The target is the replicative DNA helicase loader DnaB from Bacillales.

Target sequence, possibly a single domain of the protein: MKKDLNEPDFIRFCETASPLEMVSELTNGNIRGLEMLALRTLANRRQLPAVVVNVLLVYFFSTFANKVYDRNDLSRMYDYWATKHVLTFAQAKEMTQNDINVLLQRLK

Starting nanobody, numbered sequentially rather than by an antibody scheme: QVQLQESGGGLVQPGGSLRLSCAASGGTFSTLSMSWVRQAPGEGREWVSSIRLRGGRTFYADSVKGRFTIARDNVKNTLYLLMDSLKSDDTAVYYCAKLVLVDSYDGIWHWGQGTQVTVSS

Modelled complex:
Amino acid sequence: MKKDLNEPDFIRFCETASPLEMVSELTNGNIRGLEMLALRTLANRRQLPAVVVNVLLVYFFSTFANKVYDRNDLSRMYDYWATKHVLTFAQAKEMTQNDINVLLQRLK
Amino acid sequence: QVQLQESGGGLVQPGGSLRLSCAASGGTFSTLSMSWVRQAPGEGREWVSSIRLRGGRTFYADSVKGRFTIARDNVKNTLYLLMDSLKSDDTAVYYCAKLVLVDSYDGIWHWGQGTQVTVSS
């Protein structure tokens, strides 16, 4: 399955997968303690629809899968998207067009 | 109680082959994936291969791609690692692991006790 937000099968995966299932796919099945901790930062947040959370995960882990990162950067991205009222797949996909590293520097 | 028991390790010459087995108890309810992870002397654990239970999609570390094959027998609830073209760098304790979903954001890893693979001439 291509990990591409333009591919119909992957869009359906974003619509149906749990966040942990999505992260498993994005890391090629290599889920470390770091990924578990990062996902736990989102566990009590209820503002974004599940499909939007999955697109956020695609955006984040396209850069950070199998690398060292700050787990709190994931929740910073979540909260930023929530303040921008990102509520649909199409809106989430648009948010992924900018370089995540540039955005994260601005959010700190 | 979920238990994982590895077997099939041993001493083999370079270029040789082994098949590791991992017998799992406790069923497959809420299991996302099963994996092989290895640890060489003096090193941290290195992920080797995973299989997604739903759909059977497989994944391999670059260091083993083309030489190792992960497979699962759903009837026997047994995970296999077929290792071909073994090298001294493959010497390690090989652990079977499975990731069980707790909820949409969380899971628990279950680990076996490991089986020793030694590749030496």

All structures and outcomes below were predicted by computer, and none was tested in the laboratory.

The first trial, G107A, underperformed the starting design in silico by a wide margin. Gly107 in the binder's CDR3 had only grazed target Leu20, Met36 and Arg40, yet with alanine the binder could not be placed with confidence. The loop may have lacked room for a methyl group, or needed a backbone shape that glycine adopts more easily.

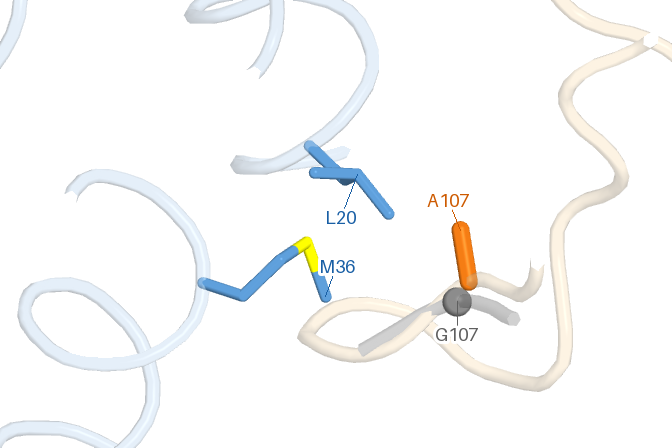
G107A is shown with the old residue in gray, the new one in orange, and target Leu20 and Met36 in blue. Throughout, dashed lines are the polar contacts of just the one model drawn; a bond that most other predictions lack is treated as absent in the text.

Y105F, also in CDR3, was expected to hurt. Binder Tyr105 had rested against a hydrophobic patch formed by target Pro19, Leu39 and Leu42. Phenylalanine kept the ring but gave no reliable pose, suggesting a role for the hydroxyl that those contacts did not explain.

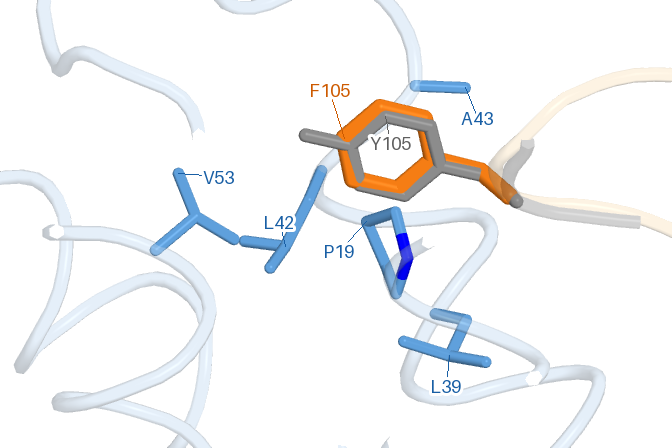
Y105F is shown with target Pro19, Leu39, Leu42, Ala43 and Val53.

The double swap S50Q+W109L underperformed in silico. Ser50 in CDR2 had touched target Gly29 and hydrogen-bonded to its backbone, and Trp109 in CDR3 had done the same with target Ile31. Glutamine needs more room than serine, and leucine lacks tryptophan's hydrogen-bond donor. Either could have mattered, and the variant's pose was uncertain.

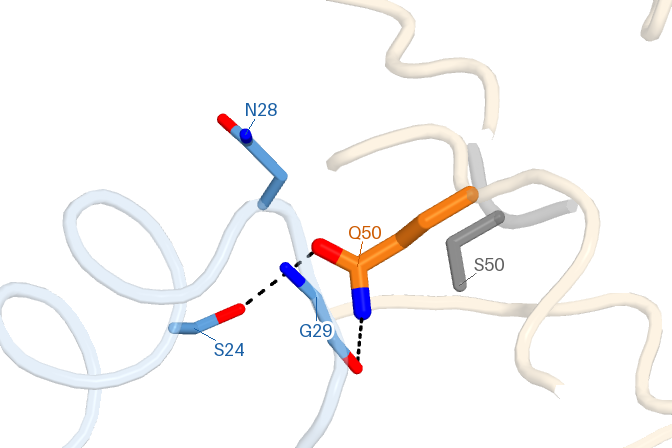
S50Q appears beside target Ser24, Asn28 and Gly29.

Y105D was expected to hurt badly. It replaced the binder ring lying on target Pro19, Leu39 and Leu42 with a short carboxylate, and no dependable complex emerged. Burying a charge among hydrophobic side chains is costly, which may be why aspartate fared worse than phenylalanine.

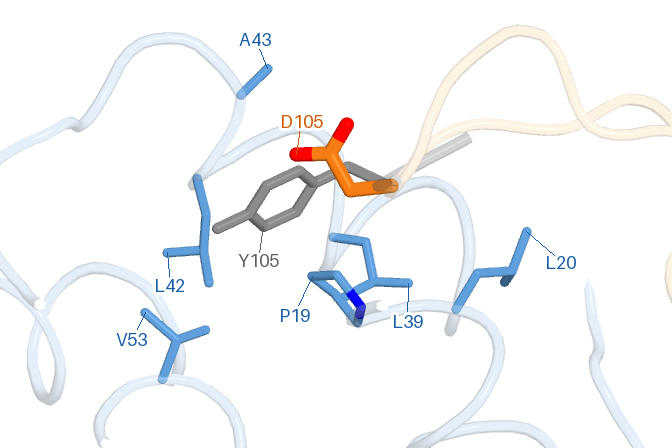
Y105D is drawn with target Pro19, Leu20, Leu39, Leu42, Ala43 and Val53.

L32I+F59Y outperformed the starting design in silico and became the best design so far. In CDR1, Ile32 kept leucine's contacts with target Leu20 and Glu21 but not Ser24. In CDR2, Tyr59 still lay against target Asn28 and added a hydrogen bond to Glu25, whose carboxylate is a natural partner for a hydroxyl. Binder Arg54 also gained packing with target Phe13 and a hydrogen bond to Thr16. The trial did not separate the two swaps, and both were carried forward.

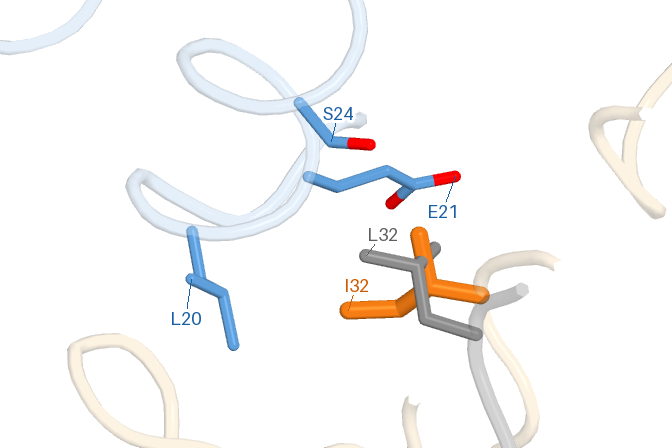
L32I is shown beside target Leu20, Glu21 and Ser24.

With S33E+D106P, the binder fell far short of that design in silico. Ser33 in CDR1 had just brushed target Ser24. Asp106 in CDR3, salt-bridged to target Arg40 in the starting model, had only skimmed target Leu20 in the newer one. The variant had no trustworthy pose, and either the added charge or proline's restriction of the backbone could have been responsible.

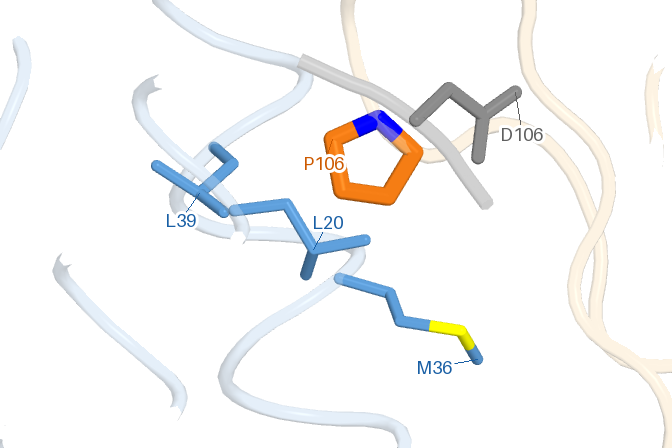
D106P appears with target Leu20, Met36 and Leu39.

The next trial, R54S+Y59F in CDR2, was expected to hurt. Binder Arg54 had reached target Phe13 and Thr16 and formed a salt bridge with Glu21, whereas the short serine made no lasting contact. Binder Phe59 stayed against target Asn28 but could not hydrogen-bond to Glu25. New packing between framework Trp47 and target Asn28 apparently did not offset the combined losses.

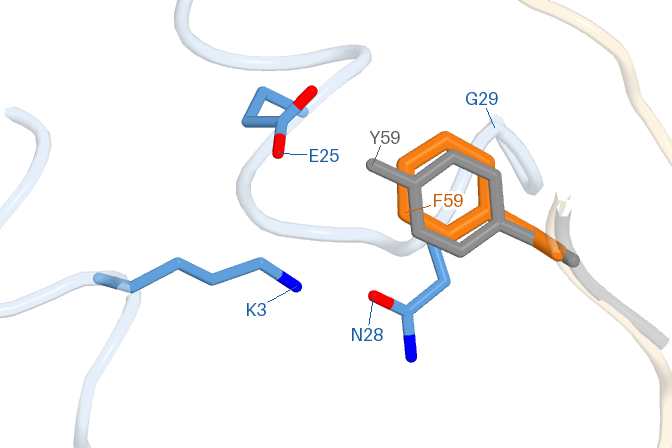
Y59F is drawn with target Lys3, Glu25, Asn28 and Gly29.

L53W in CDR2 was expected to help, and it joined L32I+F59Y in the best design so far. Neither leucine nor tryptophan touched the target consistently, and binder Arg57 lost its hydrogen bond to the backbone of target Met1 and its salt bridge with Glu25. The contacts did not explain the gain, though an effect on loop shape was possible.

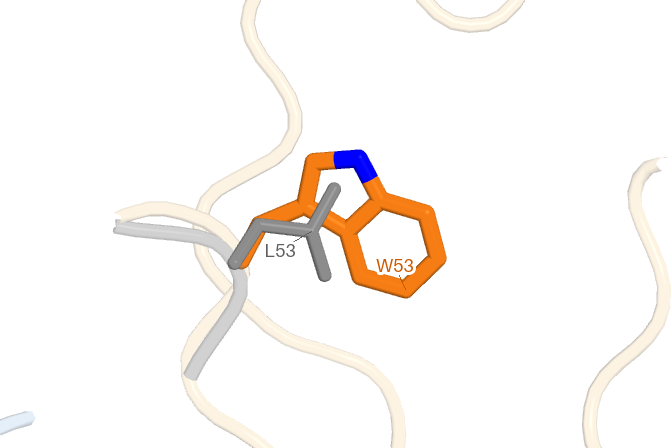
L53W is shown with no target residue near enough to draw.

In silico, W109N underperformed severely. By this stage binder Trp109 made only glancing contact with target Ile31, but asparagine left the binding mode unresolved. So light a contact hardly accounted for the loss, and the large ring may instead have supported CDR3 itself.

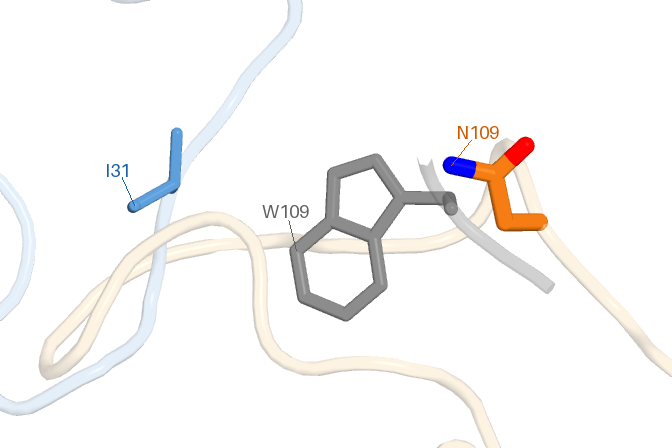
W109N is overlaid on the earlier design's pose beside target Ile31.

R57Y in CDR2 outperformed the best design so far in silico and was kept. Tyrosine lay against target Met1, as arginine had. Nearby, binder Arg52 gained packing with target Phe13, and binder Tyr59 gained a hydrogen bond to the backbone of target Met1. An aromatic ring suits methionine's nonpolar side chain and may also have helped position its neighbors.

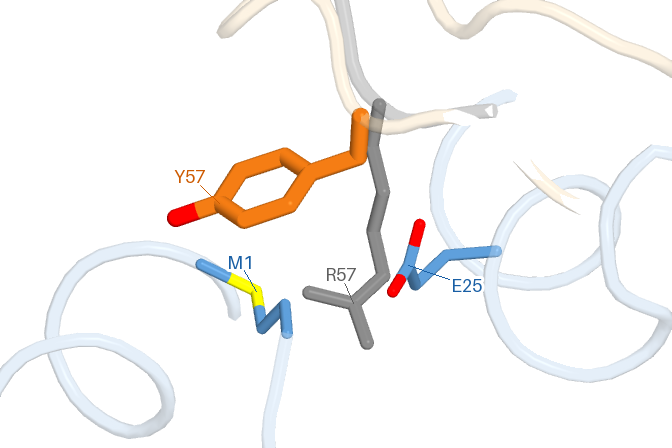
R57Y appears beside target Met1 and Glu25.

I32H+Y57S was expected to hurt greatly. Binder Ile32 had fitted against target Leu20 and Glu21, and binder Tyr57 against target Met1. A more polar histidine and a much smaller serine could each have weakened that packing, but the variant's pose was uncertain and neither swap was tried alone.

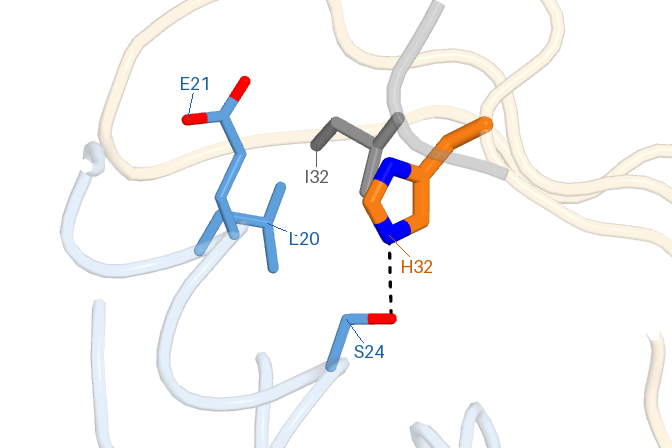
I32H is drawn with target Leu20, Glu21 and Ser24.

On its own, S50Q strongly underperformed in silico. Binder Gln50 kept serine's contact with target Gly29 and added a hydrogen bond to its backbone. However, binder Trp47 lost its packing with target Asn28 and Asn30, as did binder Arg52 with target Glu25. The longer side chain probably disturbed the surrounding fit, costing more than the hydrogen bond supplied.

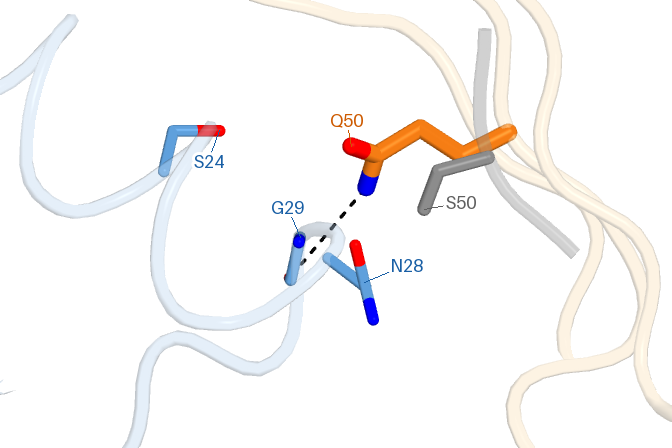
S50Q is shown with target Ser24, Asn28 and Gly29.

Y59L was expected to do considerable harm. Binder Tyr59 had hydrogen-bonded to target Glu25 and the Met1 backbone while lying against Glu25 and Asn28, and leucine kept only the Asn28 contact. Binder Trp47 also parted from target Asn30, and binder Arg54 lost its hydrogen bond to target Thr16. Hydrophobic bulk alone seemed insufficient at this polar site.

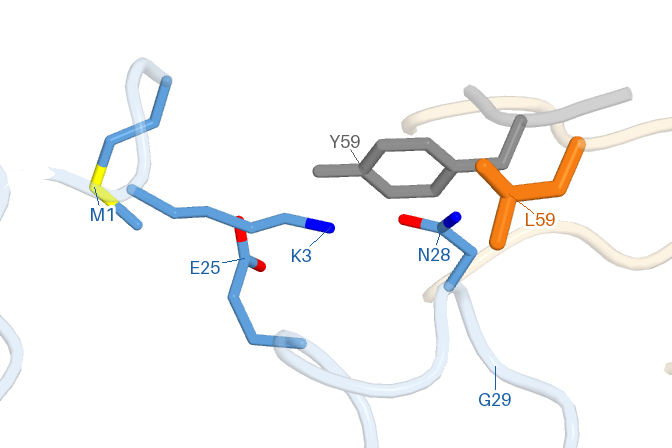
Y59L appears among target Met1, Lys3, Glu25, Asn28 and Gly29.

S104D in CDR3 made little difference in silico and was not kept. Aspartate added contacts with target Ser18 and Pro19 and preserved the hydrogen bond to Leu20. That bond joined backbone to backbone, which probably explained why the side chain could change.

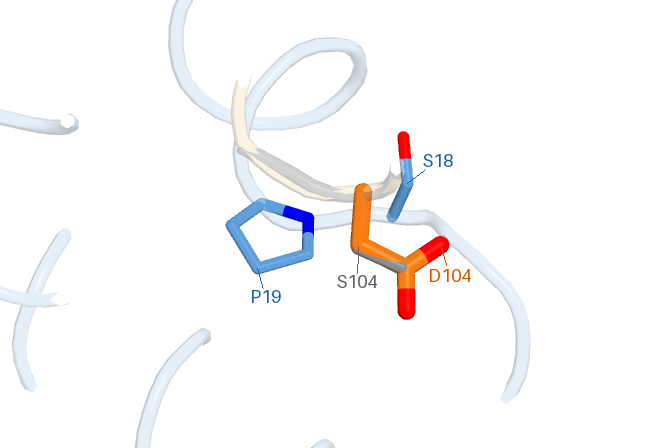
S104D is drawn beside target Ser18 and Pro19.

L101G in CDR3 was expected neither to help nor to hurt, and the best design so far stood. Leucine had covered target Ser18 and Leu20, while glycine scarcely reached Leu20. Binder Trp109 gained packing with target Ile31, perhaps making up the difference.

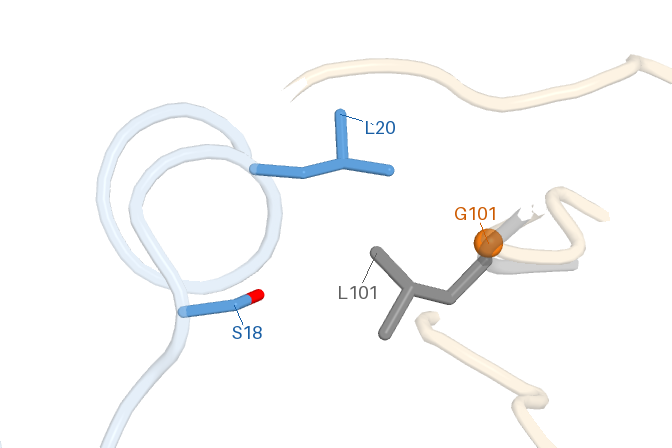
L101G is shown with target Ser18 and Leu20.

Restoring two starting residues, I32L+Y59F underperformed heavily in silico. Binder Ile32 had packed against target Leu20 and Glu21, and binder Tyr59 had hydrogen-bonded to target Met1 and Glu25. The variant could not be placed reliably. The missing hydroxyl was a plausible cause, although leucine's different branching could have contributed.

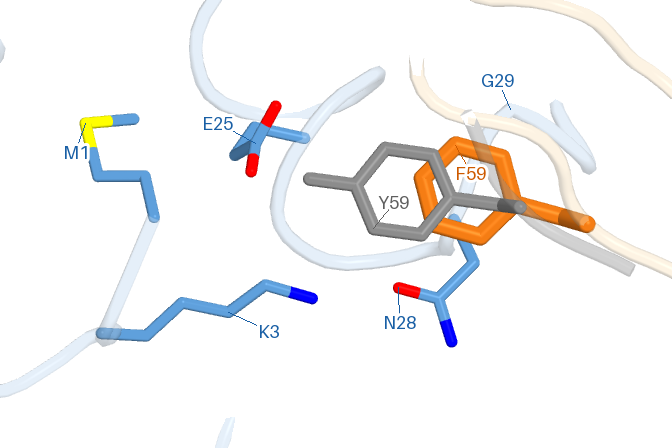
Y59F appears with target Met1, Lys3, Glu25, Asn28 and Gly29.

Y59F+S104D was expected to hurt substantially. Binder Asp104 made the same contacts as when tried alone, while binder Phe59 held on to target Asn28 but lost Met1 and Glu25. Because S104D alone had been about neutral, the loss pointed to the hydroxyl of Tyr59.

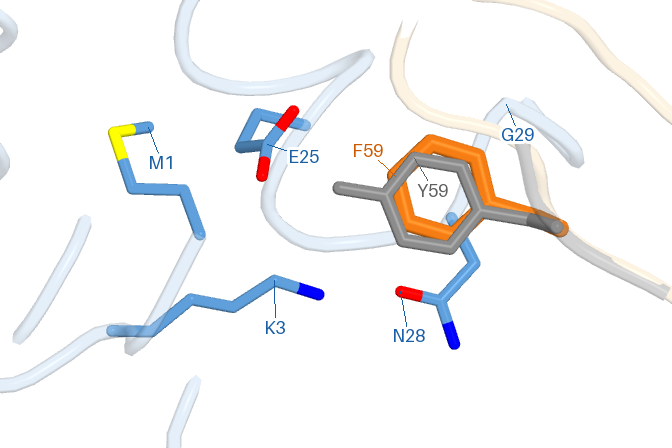
Y59F is shown among target Met1, Lys3, Glu25, Asn28 and Gly29.

The best design overall carried L32I+L53W+R57Y+F59Y. It far outperformed the starting design in silico, and its interface was predicted with confidence.

Final sequence: QVQLQESGGGLVQPGGSLRLSCAASGGTFSTISMSWVRQAPGEGREWVSSIRWRGGYTYYADSVKGRFTIARDNVKNTLYLLMDSLKSDDTAVYYCAKLVLVDSYDGIWHWGQGTQVTVSS

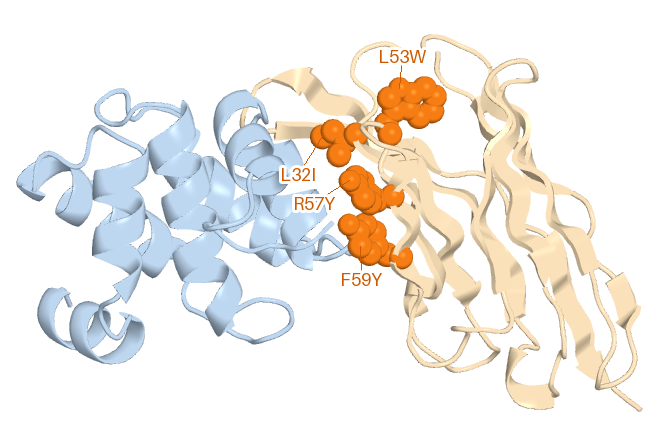
The whole final complex is shown with the target in pale blue, the binder in pale orange, and side chains that differ from the start as orange spheres.

Against this target, the predictions favored a CDR2 that combined aromatic packing with polar contacts. The clearest preference was for Tyr59, hydrogen-bonded to target Glu25 and the Met1 backbone. Binder Tyr57 lay on target Met1, while binder Arg52 and Arg54 paired with target Glu25 and Glu21, respectively. A small Ser50 suited the approach to target Gly29, next to framework Trp47. Binder Trp53 was favored without steady contact, and Ile32 in CDR1 was supported only in combination with other swaps.

In CDR3, the predictions favored Tyr105 on the hydrophobic patch around target Pro19, Leu39 and Leu42, together with Gly107 and Trp109. Binder Asp106 paired with target Arg40, while binder positions 101 and 104 tolerated the swaps tried. The changes to avoid in the binder were removing the hydroxyl at 59 or 105, placing aspartate at 105, enlarging 50 or 107, and shrinking 109.